The target is a gammaproteobacterial protein of the 2,4'-dihydroxyacetophenone dioxygenase family. Its site spans exposed strands, neighbouring loops and one face of a helix, and the binder is an 83-residue miniprotein.

Target sequence: MASVELPTPVKVTELPETPLTSGHINHNDLPWVEQGGGIEMKLLRVSDDTGHWISMNRFQPGSQLPPHRHSGGVFAFTISGTWGYLESDFRSTAGSVVREPANTAHTLYVPADAKEPAVVIFFIEGSLVHYLPDGSIWGISDGHTQIADYIALAQAQGHPVTRDMLLK

Starting binder: MKFFITLFKEKDIYDLEGVDAEVLELPEDASFEDAFDKFIEKYTKKNGLKYDGEYEVYKFPGMAVFRFKLDGEKYIAKIGKKR

Here is the predicted structure of the unmutated complex.
């Protein structure tokens, strides 16, 4: 005769209470903010206690970031498009994973003949040290300055953002 | 031509506080200097600040950084140009 299968999804057991819960956002609910030079960004998460933050960038063909150094490590995952660093031999494409050790400096670029924008998610520790063309430092930014800048530029571009829209 | 501006006040050496952000639309042939001059005129008038007319500018692909003073205090404007 007919057998009864458990429905899915189904609660199999009662789980213990845990002190923390999972968070969730869809990045499509956050606006792209233009920074100029063919560079757009979203800020997905800023940790107040660990100095970690998560950004997502969209770079138009031919874009190039000013040079900077990361005080902490960086992981990057390429969602689409092609990009690289002037200082490295590799070129990233969809599915590429890039790891930057702490204290690495780089200049991100997208080839001028790229067929589509590069879309990349970055997992960043610590601060960015920004350089002038003469090699001197003009500023230091981190997740705290990044979220303030994202909110301000988003507002200026007609796309208000509040911190509670980011991943907690 | 659109320019995307973030203004920072330097509270201590390299310790920057974001104090304004703007989008300016200027004629198609406008320079970074034109955007800066227009922004500073607007910002100083709105906030009652004195600008001494002096700056340093540093240029990158699609972007420029201006260092200057308002009422004797150090500021940095980062200006990006729409492609």
């Amino acid at each position: 005769m007919a057998s009864v299968e458990l429905p899915t999804p189904v609660k199999v057991t009662e789980l213990p209470e845990t002190p923390l819960t999972s968070g969730h956002i869809n990045h499509n609910d956050l606006p792209w903010v233009e920074q100029g030079g063919g560079i757009e960004m979203k800020l997905l998460r800023v940790s107040d206690d660990t100095g970690h933050w998560i950004s997502m960038n969209r770079f138009q063909p031919g874009s190039q970031l000013p040079p900077h150094r990361h005080s902490g490590g960086v992981f990057a995952f390429t969602i689409s498009g092609t990009w690289g660093y002037l200082e490295s031999d590799f070129r990233s494409t969809a599915g590429s994973v890039v790891r930057e050790p702490a204290n690495t400096a780089h200049t991100l670029y997208v080839p001028a003949d790229a067929k589509e924008p590069a879309v990349v998610i970055f997992f960043i520790e610590g601060s960015l040290v920004h350089y002038l063309p003469d090699g001197s430092i003009w500023g230091i930014s981190d997740g705290h300055t990044q979220i303030a800048d994202y909110i301000a530029l988003a507002q200026a571009q007609g796309h208000p953002v509040t911190r509670d829209m980011l991943l907690k | 031509m659109k320019f995307f501006i973030t203004l920072f006040k330097e509270k201590d050496i390299y310790d920057l506080e974001g104090v304004d952000a703007e989008v300016l639309e200027l004629p198609e042939d406008a320079s970074f200097e034109d955007a800066f001059d227009k922004f500073i005129e607007k910002y100083t008038k709105k906030n009652g600040l004195k600008y001494d007319g002096e700056y340093e500018v540093y240029k990158f692909p699609g972007m420029a950084v201006f260092r200057f003073k308002l009422d004797g205090e150090k500021y940095i404007a980062k200006i990006g140009k729409k492609r």

All structures here are computed, and each verdict comes from a predicted interface score, not a measured affinity. Each candidate is made from, and compared with, the best design so far, called the parent.

## Candidate 1

Q: Binder residues E10 and D15 sit on strands, with no stable target contact. What do E10L and D15I do?

A: The candidate is superior by the score and becomes the parent. L10 grazes target W138, and I15 rests on target I140. Binder L16 gains packing and a backbone hydrogen bond with I140, while binder F8 reaches target T145. Nonpolar replacements may help the strands pair, though neither is tested alone.

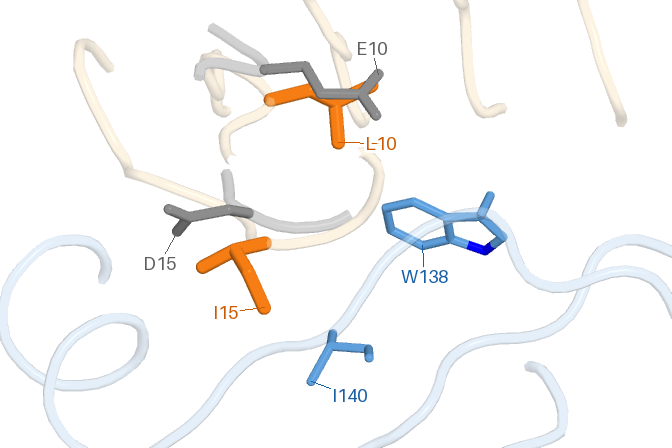
D15I and E10L near target W138 and I140, with old side chains gray, new ones orange and target residues blue. Here and below, any dashes link polar atoms that lie close in one sampled model; the text counts only contacts that most of the models share.

## Candidate 2

Q: Binder I5 and K59 only brush target L153 and P133, respectively, while binder loop residue P61 meets target Q64. How do I5V, K59Y and P61V fare?

A: Superior by the score, this combination carries forward. The mutated positions keep their contacts, but binder M63 gains target Q35, and binder R83 hydrogen-bonds to the target G62 backbone. A small loop adjustment might be responsible.

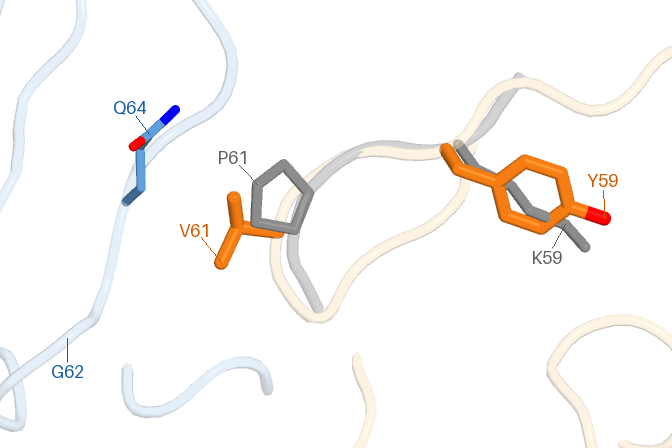
P61V and K59Y, with target G62 and Q64.

## Candidate 3

Q: Binder V23 touches target A156 and Q157, binder F60 lies against target P66, P67 and P133, and binder G62 skims target G36 and G37. What follows from V23I, F60R and G62Y?

A: The result is far inferior by the score. I23 keeps its partners and Y62 reaches target Q64, but R60 makes no lasting contact. Prolines suit aromatic rings, so losing F60 is a plausible cause.

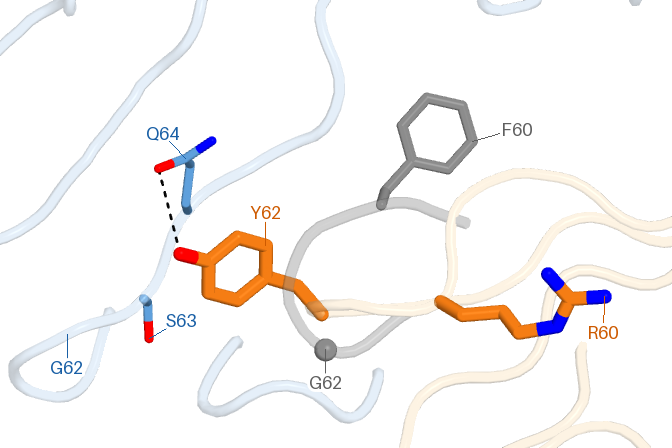
F60R and G62Y near target G62, S63 and Q64, with the old binder overlaid on the new pose.

## Candidate 4

Q: Binder G80 lightly touches target Q35, G36 and G37, and binder K82 forms a salt bridge with target E34. What about G80T with K82R?

A: By the score, this pair is far inferior. The salt bridge survives and T80 hydrogen-bonds to the target Q35 backbone, but binder F4 loses target Q157 and binder F60 leaves target P66 and P67. Added bulk may displace these rings.

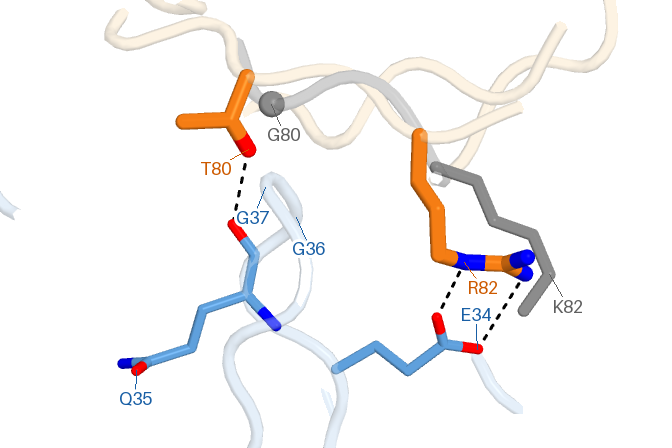
G80T and K82R beside target E34 through G37.

## Candidate 5

Q: Binder K81 makes a backbone-to-backbone hydrogen bond with target G37. Does K81Y matter?

A: The score is about level, and the parent stays. The bond persists, presumably because it needs no particular side chain, although binder R83 loses its hydrogen bonds to the target.

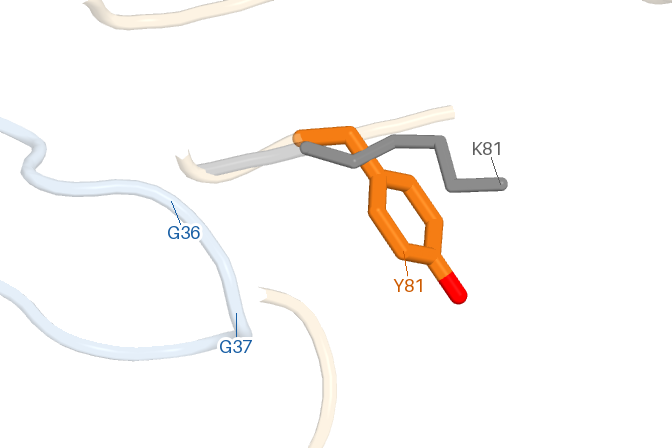
K81Y beside target G36 and G37.

## Candidate 6

Q: On the binder's first strand, F4 covers target E34, Q35, G36 and Q157, while binder M63 touches target Q35 and P66. What happens with F4K and M63L?

A: This candidate is far inferior by the score, and the binder cannot be reliably placed on the target. Trading a broad ring for a flexible, charged chain may be the cause, but M63L could contribute.

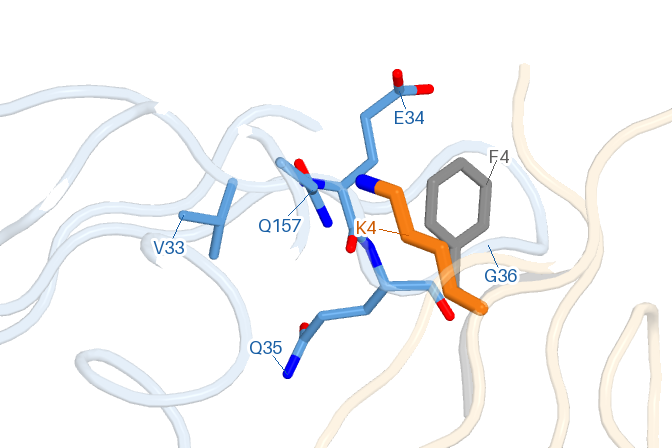
F4K overlaid on the parent's pose, near target E34, Q35, G36 and Q157.

## Candidate 7

Q: Binder L16 lies along target W138, G139 and I140, while binder F4 and F60 occupy the Q35 and proline patches of the target. How do F4D, L16F and F60N compare?

A: They are far inferior by the score, with no dependable pose. Replacing both rings with small polar groups probably removes important packing, and the effect of L16F cannot be separated.

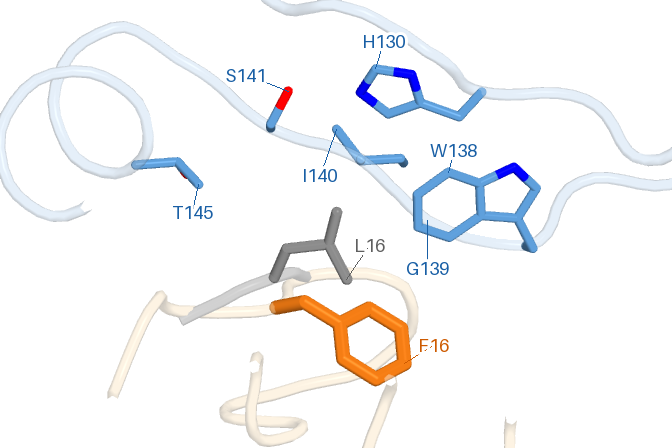
L16F overlaid on the parent's pose, near target W138, I140 and T145.

## Candidate 8

Q: Binder I76 touches target W138, binder R83 hydrogen-bonds to the backbone of target P61 and G62, and binder F4 covers its usual patch. What do F4Y, I76W and R83T bring?

A: The score is essentially unchanged, so none is kept. Y4 preserves the ring's contacts, W76 adds target L132, and T83 retains only target G37. Tyrosine seems an adequate substitute, although gains and losses could cancel.

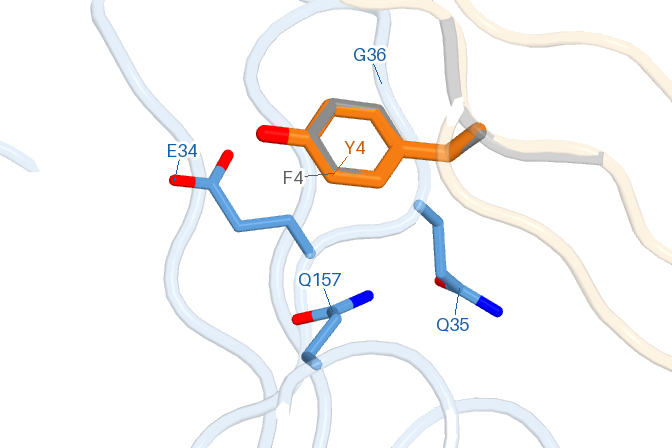
F4Y against target E34, Q35, G36 and Q157.

## Candidate 9

Q: Binder F4 spans target E34 through G36 and Q157, whereas F32, in the binder's helix, has no regular target partner. What comes of F4A and F32Y?

A: The pair proves far inferior by the score. A4 scarcely reaches the patch and Y32 still makes no stable contact, which suggests the missing ring at position 4 is responsible.

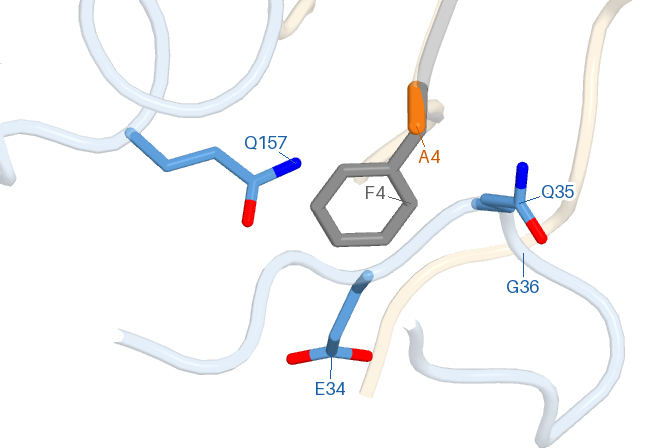
F4A facing target E34, Q35, G36 and Q157.

## Candidate 10

Q: Binder I15 leans on target I140. What does the polar mutation I15Q do?

A: It roughly ties by the score, and I15 stays. Q15 hydrogen-bonds to the target I140 backbone, perhaps offsetting the lost packing.

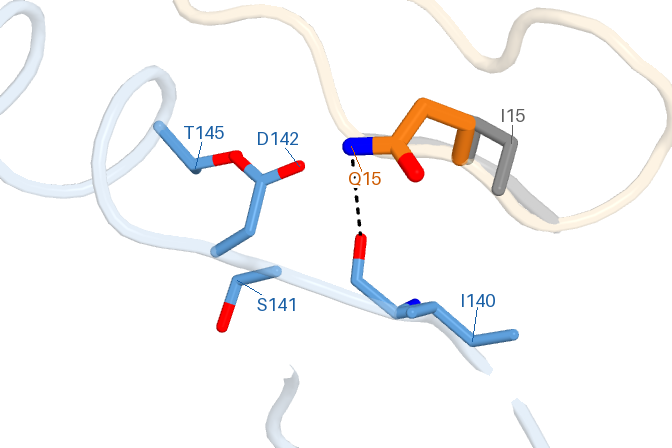
I15Q near target I140, S141, D142 and T145.

## Candidate 11

Q: G18, on the binder's second strand, just reaches A148 in the target helix. How does G18V fare?

A: It is superior by the score and gives the new parent. V18 nestles against target A148 and D149, and binder T6 gains a hydrogen bond to D149. Valine suits strands and probably fills space that glycine leaves empty.

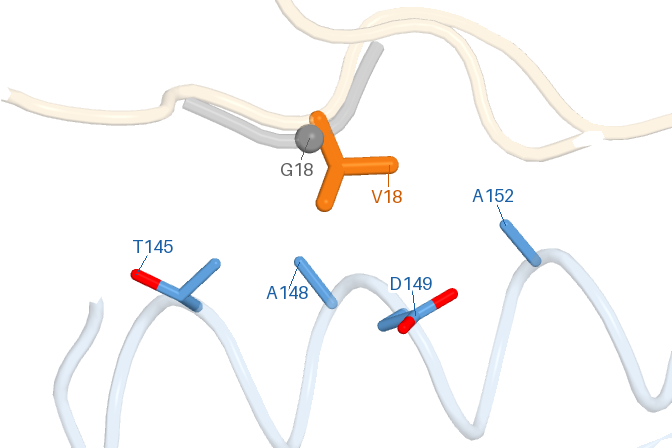
G18V beside target T145, A148, D149 and A152.

## Candidate 12

Q: Binder Y58 rests on target L132 and P133. Binder G80 skims target Q35 and G36, which binder F4 also covers. What results from F4H, Y58L and G80N?

A: The score marks this candidate far inferior. H4 hydrogen-bonds to target Q157 but gives up Q35 and G36, where N80 now packs and bonds to the Q35 backbone. L58 adds target W138, while binder F60 loses target P133. The new polar contacts apparently fail to replace the ring packing.

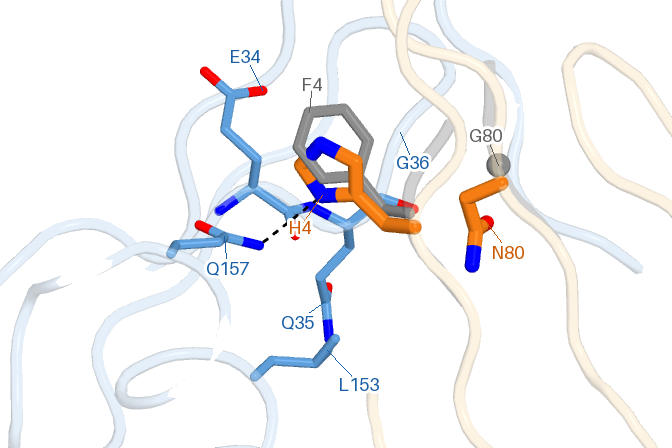
F4H and G80N near target E34, Q35, G36 and Q157.

## Candidate 13

Q: Binder K81 pairs with the target G37 backbone, and binder R83 contacts target G37, G38 and P61. Do K81R and the charge-reversing R83E make a difference?

A: The candidate is comparable by the score and is not kept. R81 retains the backbone bond and E83 touches only target G37, suggesting that the terminal arginine contributes little.

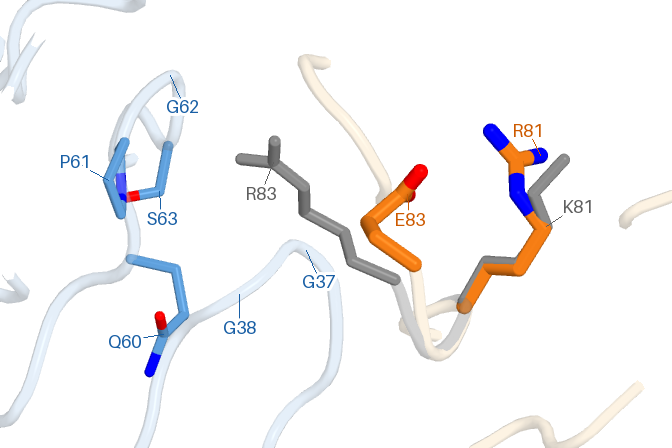
R83E and K81R near target G37, G38 and P61.

## Candidate 14

Q: Binder M63 meets target Q35 and P66, and binder I76 meets target W138. What about the strand mutations M63I and I76V?

A: The score is much the same, leaving the parent in place. I63 keeps target P66 but loses Q35, and V76 still reaches target W138. Shorter nonpolar side chains appear sufficient.

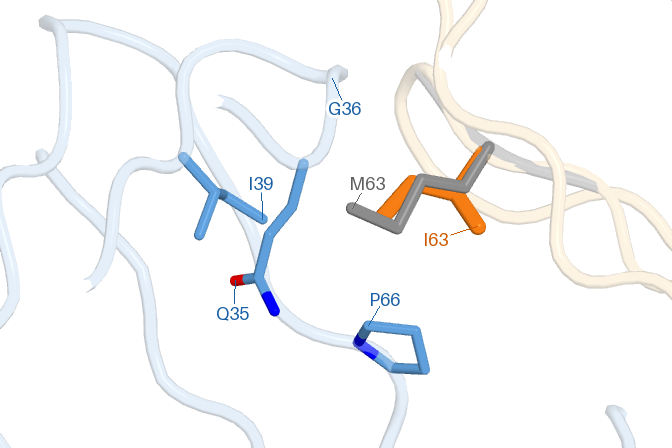
M63I near target Q35, G36, I39 and P66.

## Candidate 15

Q: Binder V61 touches target Q64. What happens when V61P restores the starting residue?

A: The two are about even by the score, and V61 remains. Proline also touches target Q64, though binder M63 loses target Q35. This casts doubt on valine alone explaining candidate 2.

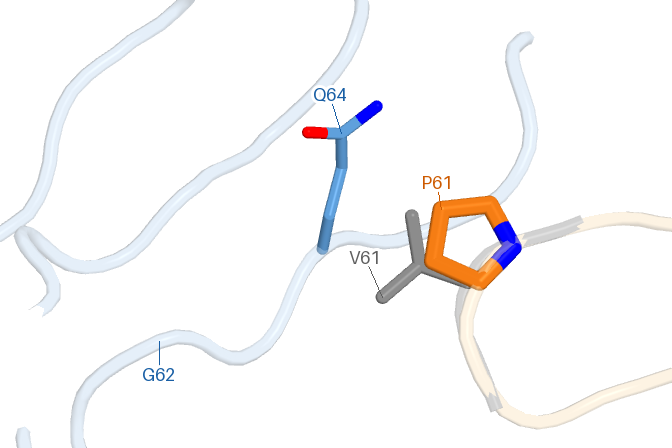
V61P beside target G62 and Q64.

## Candidate 16

Q: Binder Y58 lies over target L132 and P133. How does Y58H compare?

A: It is on a par by the score and is not adopted. Histidine keeps both contacts, so a smaller ring seems enough here.

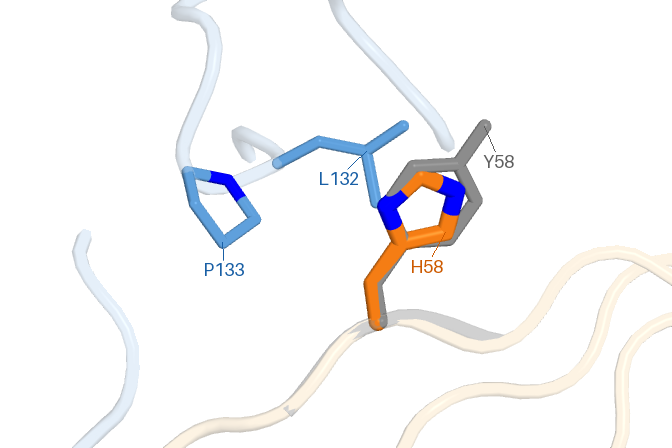
Y58H against target L132 and P133.

## Candidate 17

Q: Binder M63 contacts target Q35 and P66, while binder R83 lies on target G37 and G38 and bonds to the target P61 backbone. What do M63Q and R83I change?

A: The score hardly moves, and the parent stands. Q63 trades packing for hydrogen bonds to the backbone of target Q35 and G36. I83 keeps the glycine contacts without the bond. Both positions appear permissive.

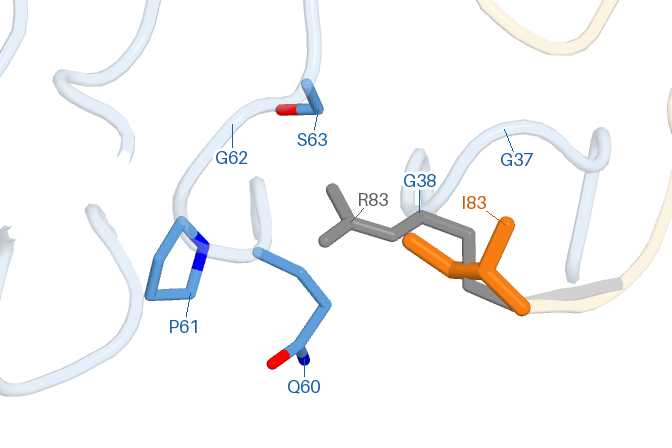
R83I near target G37, G38 and P61.

Candidate 11 is the best overall and is far superior to the start by the score. It carries I5V, E10L, D15I, G18V, K59Y and P61V, and its interface is confidently predicted.

Final binder: MKFFVTLFKLKDIYILEVVDAEVLELPEDASFEDAFDKFIEKYTKKNGLKYDGEYEVYYFVGMAVFRFKLDGEKYIAKIGKKR

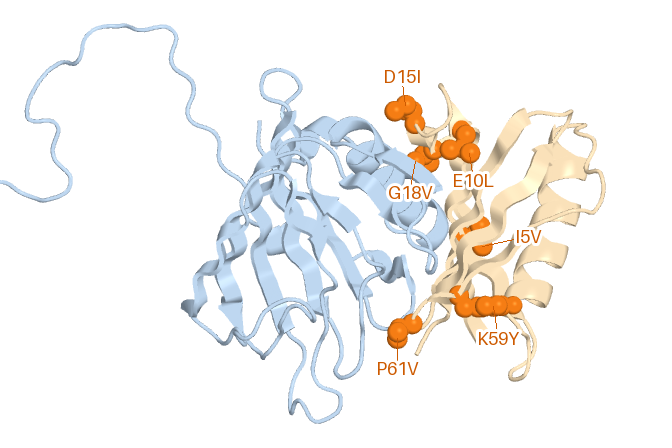
The final complex, with the target pale blue, the binder pale orange and side chains that differ from the start as orange spheres.

The predictions favor phenylalanine or tyrosine at binder position 4, over target E34 through G36 and Q157, and phenylalanine at 60, against the target prolines, although both preferences are inferred from combined mutations. Valine at 18, against the target helix, is the only isolated gain. The modelled interface also uses backbone bonds from binder Y14 and L16 to target I140 and from binder K81 to target G37, nonpolar packing around target W138, and a salt bridge from binder K82 to target E34.

Binder positions 15, 58, 61, 63, 76, 81 and 83 accept some variety. The predictions disfavor combinations that put small, charged or strongly polar residues at 4 or 60, or that enlarge G80, even when new hydrogen bonds appear.